The target was an HTH marR-type domain-containing protein from Chitinophaga.

Target sequence: MSTEAEQFEQAYTDLQCLIIAQVNKFSTEKLTATQFLILDVIIKQGDRTTSQLADYFRITAPAISRQIRKLMSDGLVIQKRDDTDRRSYFNSITPKGRKLVNEAGKLRKTMTTEISRILTAEDRKTFIRLCHHITSRISIGKS

Starting minibinder sequence: DRDRDRDRDRDRRFEEFLRELRKFMSTEKPKMFIKLLVQGESPPSVEFQFAEALDDFIEKFNQ

Structure prediction before any mutation:
Amino acid sequence: MSTEAEQFEQAYTDLQCLIIAQVNKFSTEKLTATQFLILDVIIKQGDRTTSQLADYFRITAPAISRQIRKLMSDGLVIQKRDDTDRRSYFNSITPKGRKLVNEAGKLRKTMTTEISRILTAEDRKTFIRLCHHITSRISIGKS
Amino acid sequence: DRDRDRDRDRDRRFEEFLRELRKFMSTEKPKMFIKLLVQGESPPSVEFQFAEALDDFIEKFNQ
Repeated sequence: MSTEAEQFEQAYTDLQCLIIAQVNKFSTEKLTATQFLILDVIIKQGDRTTSQLADYFRITAPAISRQIRKLMSDGLVIQKRDDTDRRSYFNSITPKGRKLVNEAGKLRKTMTTEISRILTAEDRKTFIRLCHHITSRISIGKS
Repeated sequence: DRDRDRDRDRDRRFEEFLRELRKFMSTEKPKMFIKLLVQGESPPSVEFQFAEALDDFIEKFNQ
């Protein structure tokens, strides 16, 4: 027997599956999920050292360094020396990187529109209102 | 008929991806991420673990 909480988790998971599949289908320039997360942190929190990113995500320094090198190779991140610690570099998002993150956001919005064609106008308004309510109240970045 | 065959193949591939993605989302790391998220939490480490697992899934599916 499923509780309401279990039913909600399953419905949310099913919706997430659809969104992920649609984003994968329509993307013309792909960021990996890990690349998107790293760029999003830099956009929201500002320039971050590789050590700060490793600590934030609780992954090893070599693992985060590999991701940073890929981002740099793709022109999405540049490194600037940390004036306060010469052994450290700040990772900064480039205009190209910011554009790709913004395009990923637009693609997700387009997918919401595609899904909304299935709903009635009334249900669509309710869905949008509920999603905005949820996203405005979720505490991202808490330890 | 060729255009219809391509459309059917594309739809079949999308449905296969969705089916496999549903299986993936039932594994440990996606379940933990969703469970915490619906409780209003999104710890960065859990989110990253989910993202890594998702990247591996997509890479494997695409070969």

All structures and changes in binding described here were computational predictions, not measurements.

The first mutant carried S26R and A51N. Ser26, in the binder's first helix, had no stable contact, while Ala51, in its second helix, lay against target Ala33, Thr34 and Leu37. Predicted binding was stronger, and this mutant became the parent. Asn51 hydrogen-bonded to the backbone of target Ala33, whereas Arg26 found no steady partner in this model. Elsewhere, binder Lys29 and Ser45 gained hydrogen bonds to target Gln16 and the Phe57 backbone, respectively, and binder Ile34 and Leu37 lost contacts. The added polar bonds may have helped, but neither mutation was tested alone.

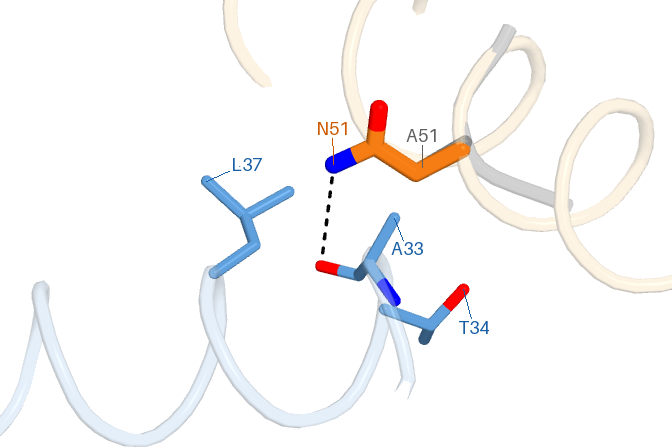
A51N beside target Ala33, Thr34 and Leu37, with the old side chain gray, the new one orange and target residues blue. In every panel, a dashed line is a polar contact in that particular model; the text counts only contacts that most of the models share.

F14I, M25T and F48Q were then combined. In the first helix, Phe14 touched target Ala21, Gln22 and Lys25, and Met25 touched target Thr13, Gln16 and Cys17. In the second, Phe48 sat among target Thr34, Leu37, Ile38, Phe57, Ile59 and Ile64. Predicted affinity fell sharply, and no reliable complex was obtained. Placing a polar amide in that largely hydrophobic pocket was a plausible cause, although the other mutations also removed nonpolar surface.

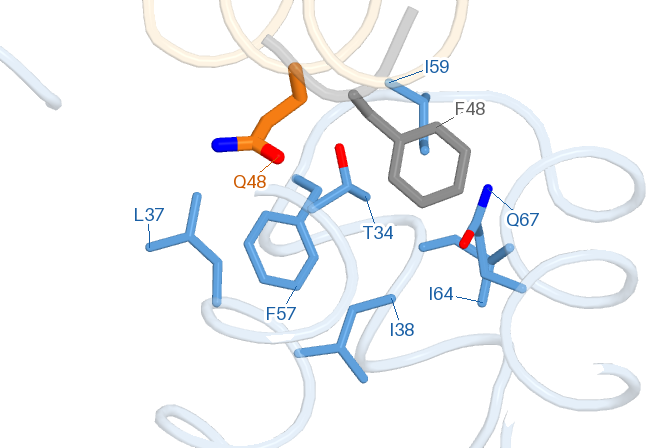
F48Q with target Thr34, Leu37, Ile38, Phe57, Ile59 and Ile64.

The next mutant, R22E/F48P/N51L, replaced the pocket phenylalanine, the asparagine bonded to target Ala33, and Arg22, which formed a salt bridge with target Asp14 and touched Cys17. It underperformed badly in silico. Its placement was uncertain, but each mutation had a likely cost: glutamate could repel Asp14, proline could distort the second helix, and leucine had no side-chain hydrogen-bond donor.

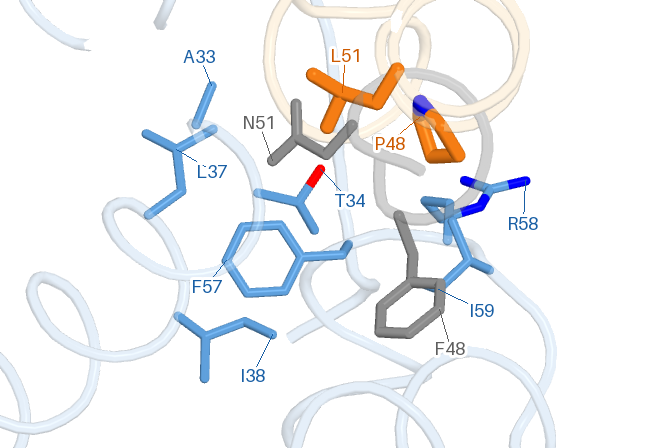
F48P and N51L near target Ala33, Thr34, Leu37 and Phe57.

L18K, K29N and E52Q followed. Binder Leu18 had rested on target Cys17, and Lys29 had hydrogen-bonded to target Thr13 and Gln16. Binder Glu52 had bonded through its backbone to target Thr34 and paired with Arg66. Predicted affinity rose, making this mutant the new parent. Lys18 lay against target Ala21, Asn29 kept the bond to Gln16, and Gln52 kept the backbone bond but not the salt bridge. Binder Leu21 and Phe33 also gained contact with target Ala21 and Tyr12, respectively. The first helix may have settled more favorably, though the contacts singled out no mutation.

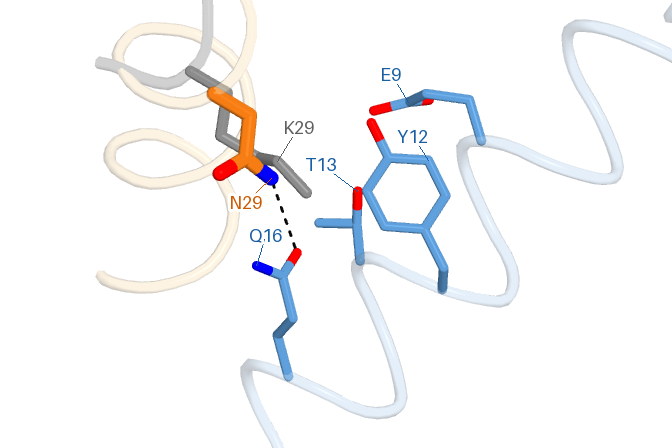
K29N with target Glu9, Tyr12, Thr13 and Gln16.

In L21A/F48Y/D55A, the pocket residue was changed along with Leu21, which covered target Cys17, Ile20 and Ala21, and Asp55. This aspartate touched target Thr32 and hydrogen-bonded to the backbone of Ala33 and Thr34, as well as to the Thr34 side chain. The combination was predicted to be severely damaging and gave no dependable binding mode. Aspartate suits the exposed backbone amides at the start of a helix, so alanine probably forfeited a cap on this target helix. Lost leucine packing or a buried tyrosine hydroxyl could also have contributed.

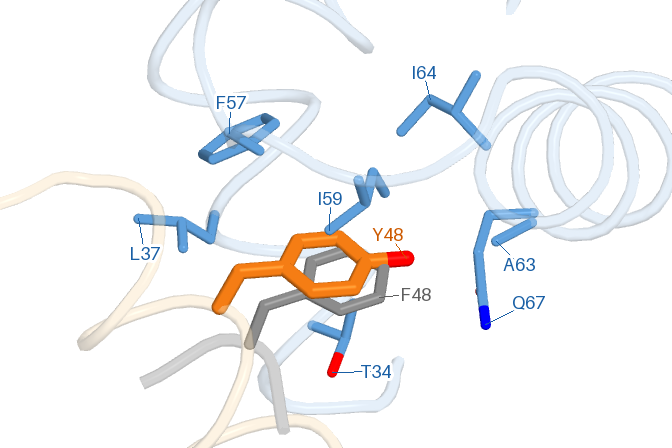
F48Y with target Thr34, Leu37, Phe57, Ile59 and Ile64.

F14Q, F17Q and N29L all fell in the first helix. Phe14 contacted target Ala21 and Lys25, Phe17 contacted target Ala21 and Asn24, and Asn29 bonded to target Gln16. Predicted binding was much weaker. None of the new residues held a stable contact, and binder Lys18 and Gln52 lost theirs too. Removing both rings around target Ala21, together with the hydrogen bond, probably loosened this helix's hold.

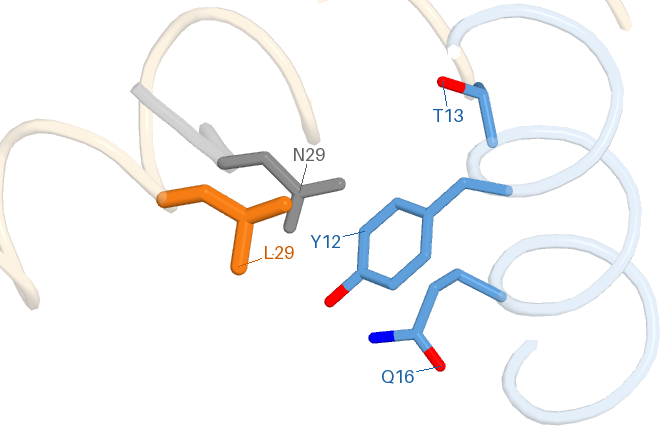
N29L near target Tyr12, Thr13 and Gln16.

F14D, N29L and D55Q replaced the ring beside target Lys25, the partner of target Gln16 and the aspartate at target Ala33 and Thr34. A large drop in predicted affinity followed, and the binder could not be placed with confidence. Glutamine, longer and uncharged, may have capped the target helix poorly, but its effect was not separable from the others.

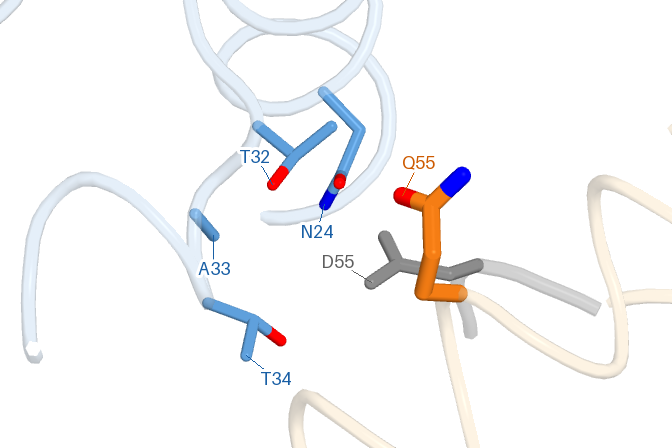
D55Q with target Asn24, Thr32, Ala33 and Thr34.

Another mutant combined M25F, P44Y and E47M. In the parent, Met25 lay across target Gln16, Cys17 and Ile20, while Pro44 and Glu47, in the second helix, touched target Tyr56 and Leu37, respectively. It underperformed in silico. Phe25 additionally reached target Thr13, Tyr44 reached target Phe57, and Met47 stayed on Leu37, but binder Ser45 lost its bond to the Phe57 backbone. The extra bulk apparently did not make up for that disturbance.

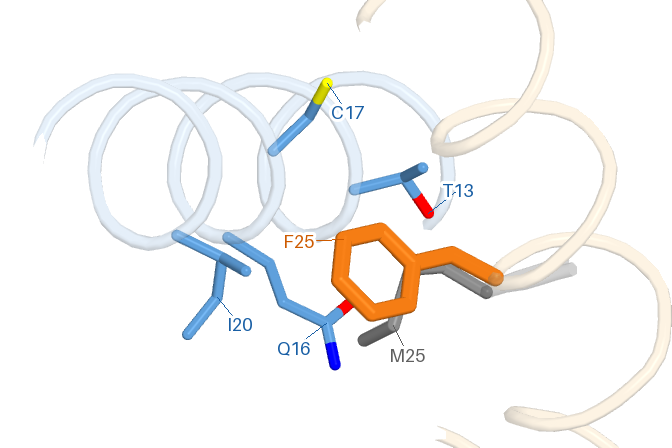
M25F with target Thr13, Gln16, Cys17 and Ile20.

E47F, N51A and Q52E altered second-helix residues that met target Leu37, Ala33 and Thr34, respectively. They were predicted to be tolerated, with little net change, and the parent was retained. Phe47 only grazed target Leu37, Ala51 returned to its original contacts, and Glu52 rested on target Thr34. The Asn51 hydrogen bond thus seemed dispensable in this combination, perhaps offset by alanine's packing.

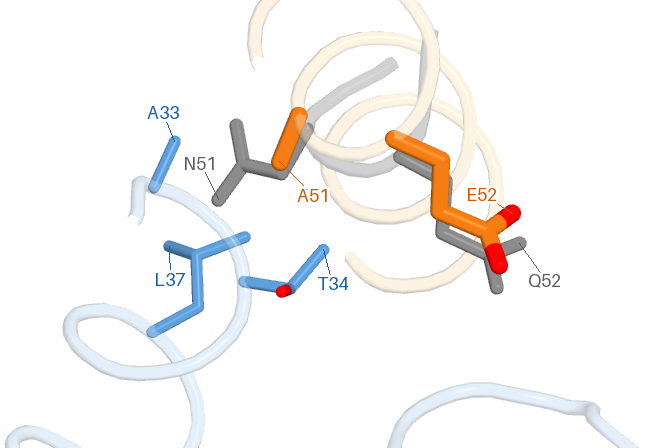
N51A and Q52E beside target Ala33, Thr34 and Leu37.

N29L, L54V and D55A removed the side chains bonded to target Gln16 and to target Ala33 and Thr34, and shortened Leu54, which only brushed Ala33. Predicted binding was far weaker, with no credible docked arrangement. Loss of polar anchors on both helices seemed a likelier cause than loss of the marginal leucine contact.

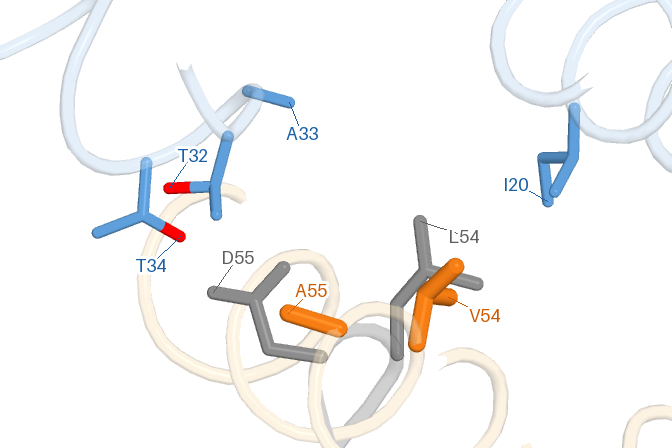
D55A and L54V near target Ile20, Thr32, Ala33 and Thr34.

G40P was paired with F48L. Gly40, in the binder's loop, had no lasting target contact, whereas Phe48 filled the hydrophobic pocket. Predicted affinity fell steeply. Pro40 remained without a partner, and Leu48 kept target Leu37, Phe57 and Ile59 but missed Thr34, Ile38 and Ile64. The binder shifted and lost its Ser45 hydrogen bond. Leucine appeared too small for the pocket, although proline may also have strained the loop.

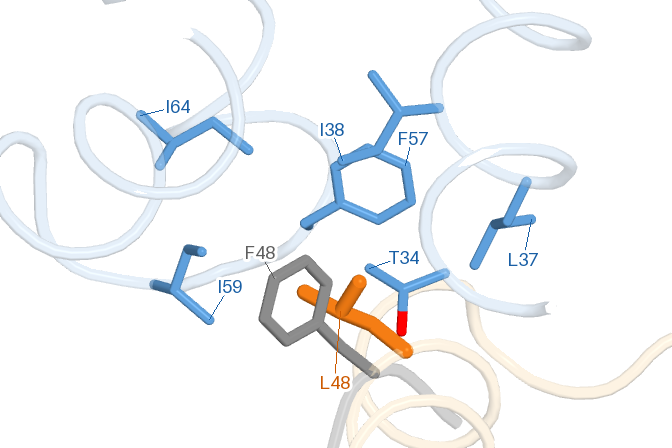
F48L with target Thr34, Leu37, Ile38, Phe57, Ile59 and Ile64.

M25Y/F48Q/Q52T changed the methionine over target Cys17, the pocket ring and the glutamine whose backbone bonded to target Thr34. These mutations were predicted to be highly damaging, and no trustworthy complex emerged. As in the earlier F48Q mutant, glutamine was probably ill suited to the nonpolar pocket, though again it was not the only change.

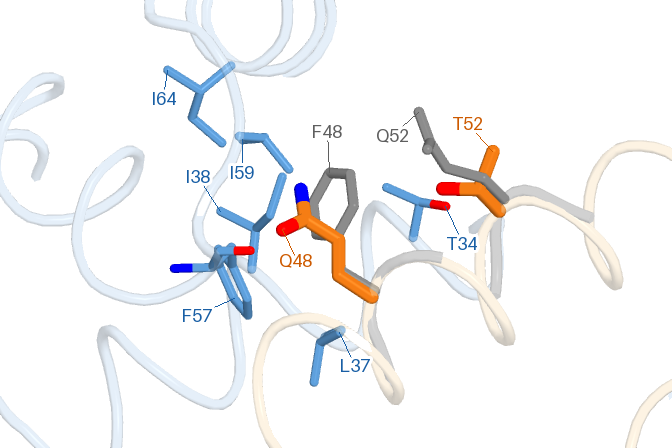
F48Q and Q52T, overlaid on the parent's pose, with target Thr34, Leu37, Ile38, Phe57, Ile59 and Ile64.

R22K, N29D and F33P affected first-helix residues that engaged target Asp14, Gln16 and Tyr12, respectively. The mutant underperformed by a wide margin in silico. Lys22 preserved the salt bridge and touched target Thr13 and Cys17, but Asp29 had no consistent partner, and the Pro33 backbone bonded to target Gln16 as the binder moved. Proline may have deformed the helix, displacing the interface enough to cost the distant Ser45 bond.

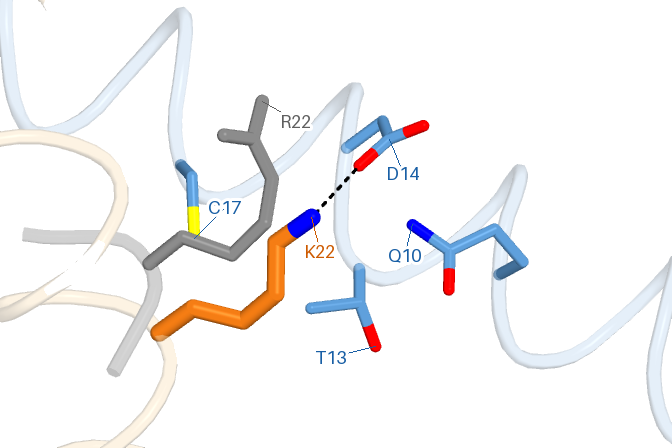
R22K with target Gln10, Thr13, Asp14 and Cys17.

L21I and N29Y replaced the leucine over target Cys17, Ile20 and Ala21 and the asparagine bonded to target Gln16. Predicted binding was weaker. Ile21 no longer reached target Ala21, and Tyr29 exchanged the hydrogen bond for contact with target Tyr12 and Thr13. Binder Lys18, Met25 and Phe33 also lost contacts, suggesting that the branched isoleucine, the bulky tyrosine or both had unseated the helix.

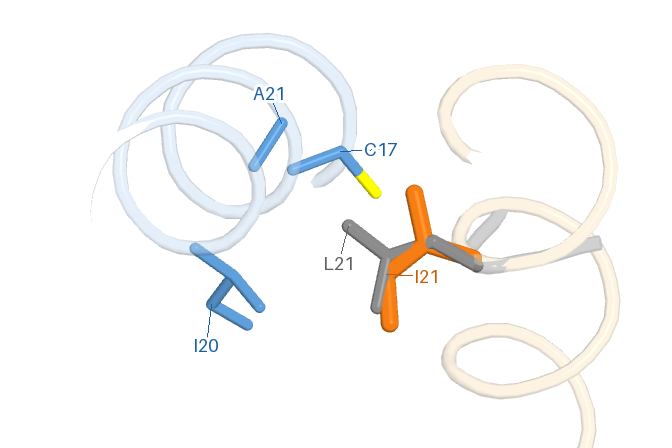
L21I with target Cys17, Ile20 and Ala21.

K18Y, F33L and P44G altered residues resting on target Ala21, Tyr12 and Tyr56, respectively. Predicted affinity fell. Tyr18 moved onto target Cys17, while Leu33 and Gly44 only skimmed target Tyr12 and Phe57, respectively. The smaller residues presumably gave up useful packing against the target's tyrosines.

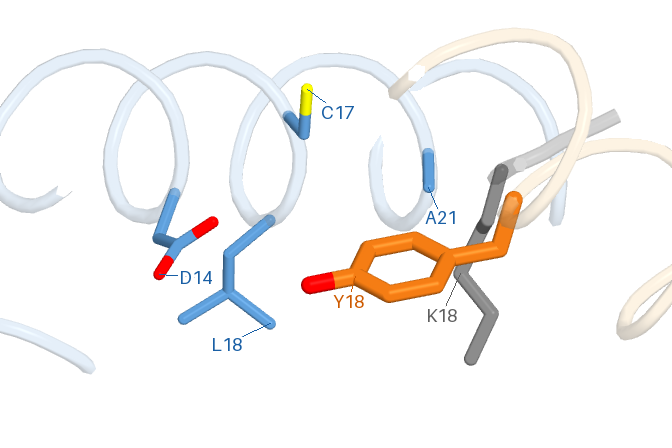
K18Y near target Asp14, Cys17, Leu18 and Ala21.

M25I was combined with F48L, replacing the methionine on target Gln16, Cys17 and Ile20 and the pocket phenylalanine. The pair was predicted to be strongly damaging. Ile25 traded target Ile20 for Thr13, Leu48 again missed target Thr34, Ile38 and Ile64, and binder Ser45 and Phe33 lost their contacts. The same pattern in both F48L mutants pointed to an underfilled pocket.

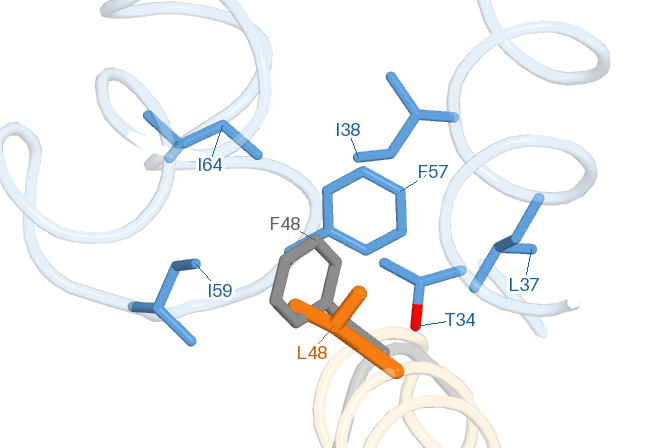
F48L among target Thr34, Leu37, Ile38, Phe57, Ile59 and Ile64.

F14D and K18L changed the ring on target Ala21 and Lys25 and the lysine on target Ala21. Predicted binding was essentially unchanged, so the parent was kept. Asp14 of the binder formed a salt bridge with target Lys25, and Leu18 covered target Cys17 and Ala21. These contacts may have compensated for the ring, suggesting that F14D alone did not explain the earlier F14D/N29L/D55Q result.

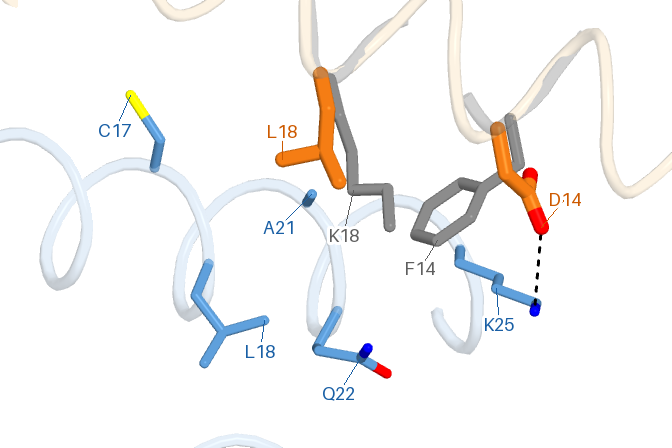
F14D and K18L with target Cys17, Leu18, Ala21, Gln22 and Lys25.

The best design overall was the fourth mutant, carrying L18K, S26R, K29N, A51N and E52Q. It far outperformed the starting design in silico, and its confidently modelled interface included a salt bridge between binder Arg26 and target Glu9.

Final sequence: DRDRDRDRDRDRRFEEFKRELRKFMRTENPKMFIKLLVQGESPPSVEFQFNQALDDFIEKFNQ

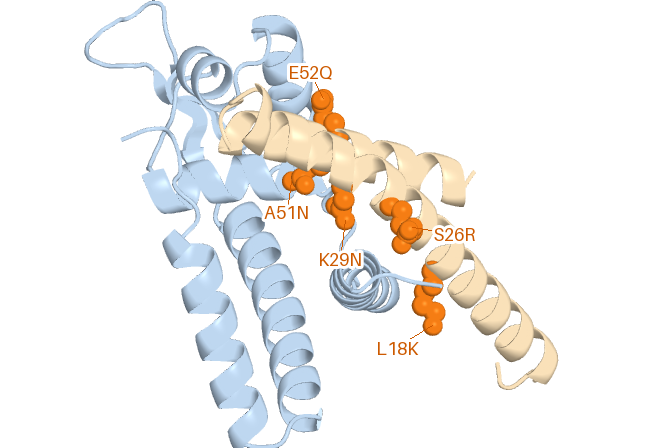
The final complex, with the target pale blue, the binder pale orange and side chains differing from the start shown as orange spheres.

Overall, the predictions favored phenylalanine at binder position 48, filling the pocket around target Leu37, Ile38, Phe57, Ile59 and Ile64, and aspartate at 55, bonding to target Ala33 and Thr34. Every mutant lacking either was predicted to bind far more weakly, though all carried other mutations. Along the first helix, they favored nonpolar Phe17, Leu21 and Met25 over the target's Cys17, Ile20 and Ala21 surface, a positive charge at 22 facing target Asp14, a hydrogen-bonding residue such as asparagine at 29 for target Gln16, and Phe33 against target Tyr12. The better designs also kept binder Pro44 and the Ser45 bond to the target Phe57 backbone. Binder positions 14, 18, 47, 51 and 52 accepted some combined changes. The predictions argued against a smaller or more polar pocket residue, proline within the helices, and added bulk at the expense of hydrogen bonds.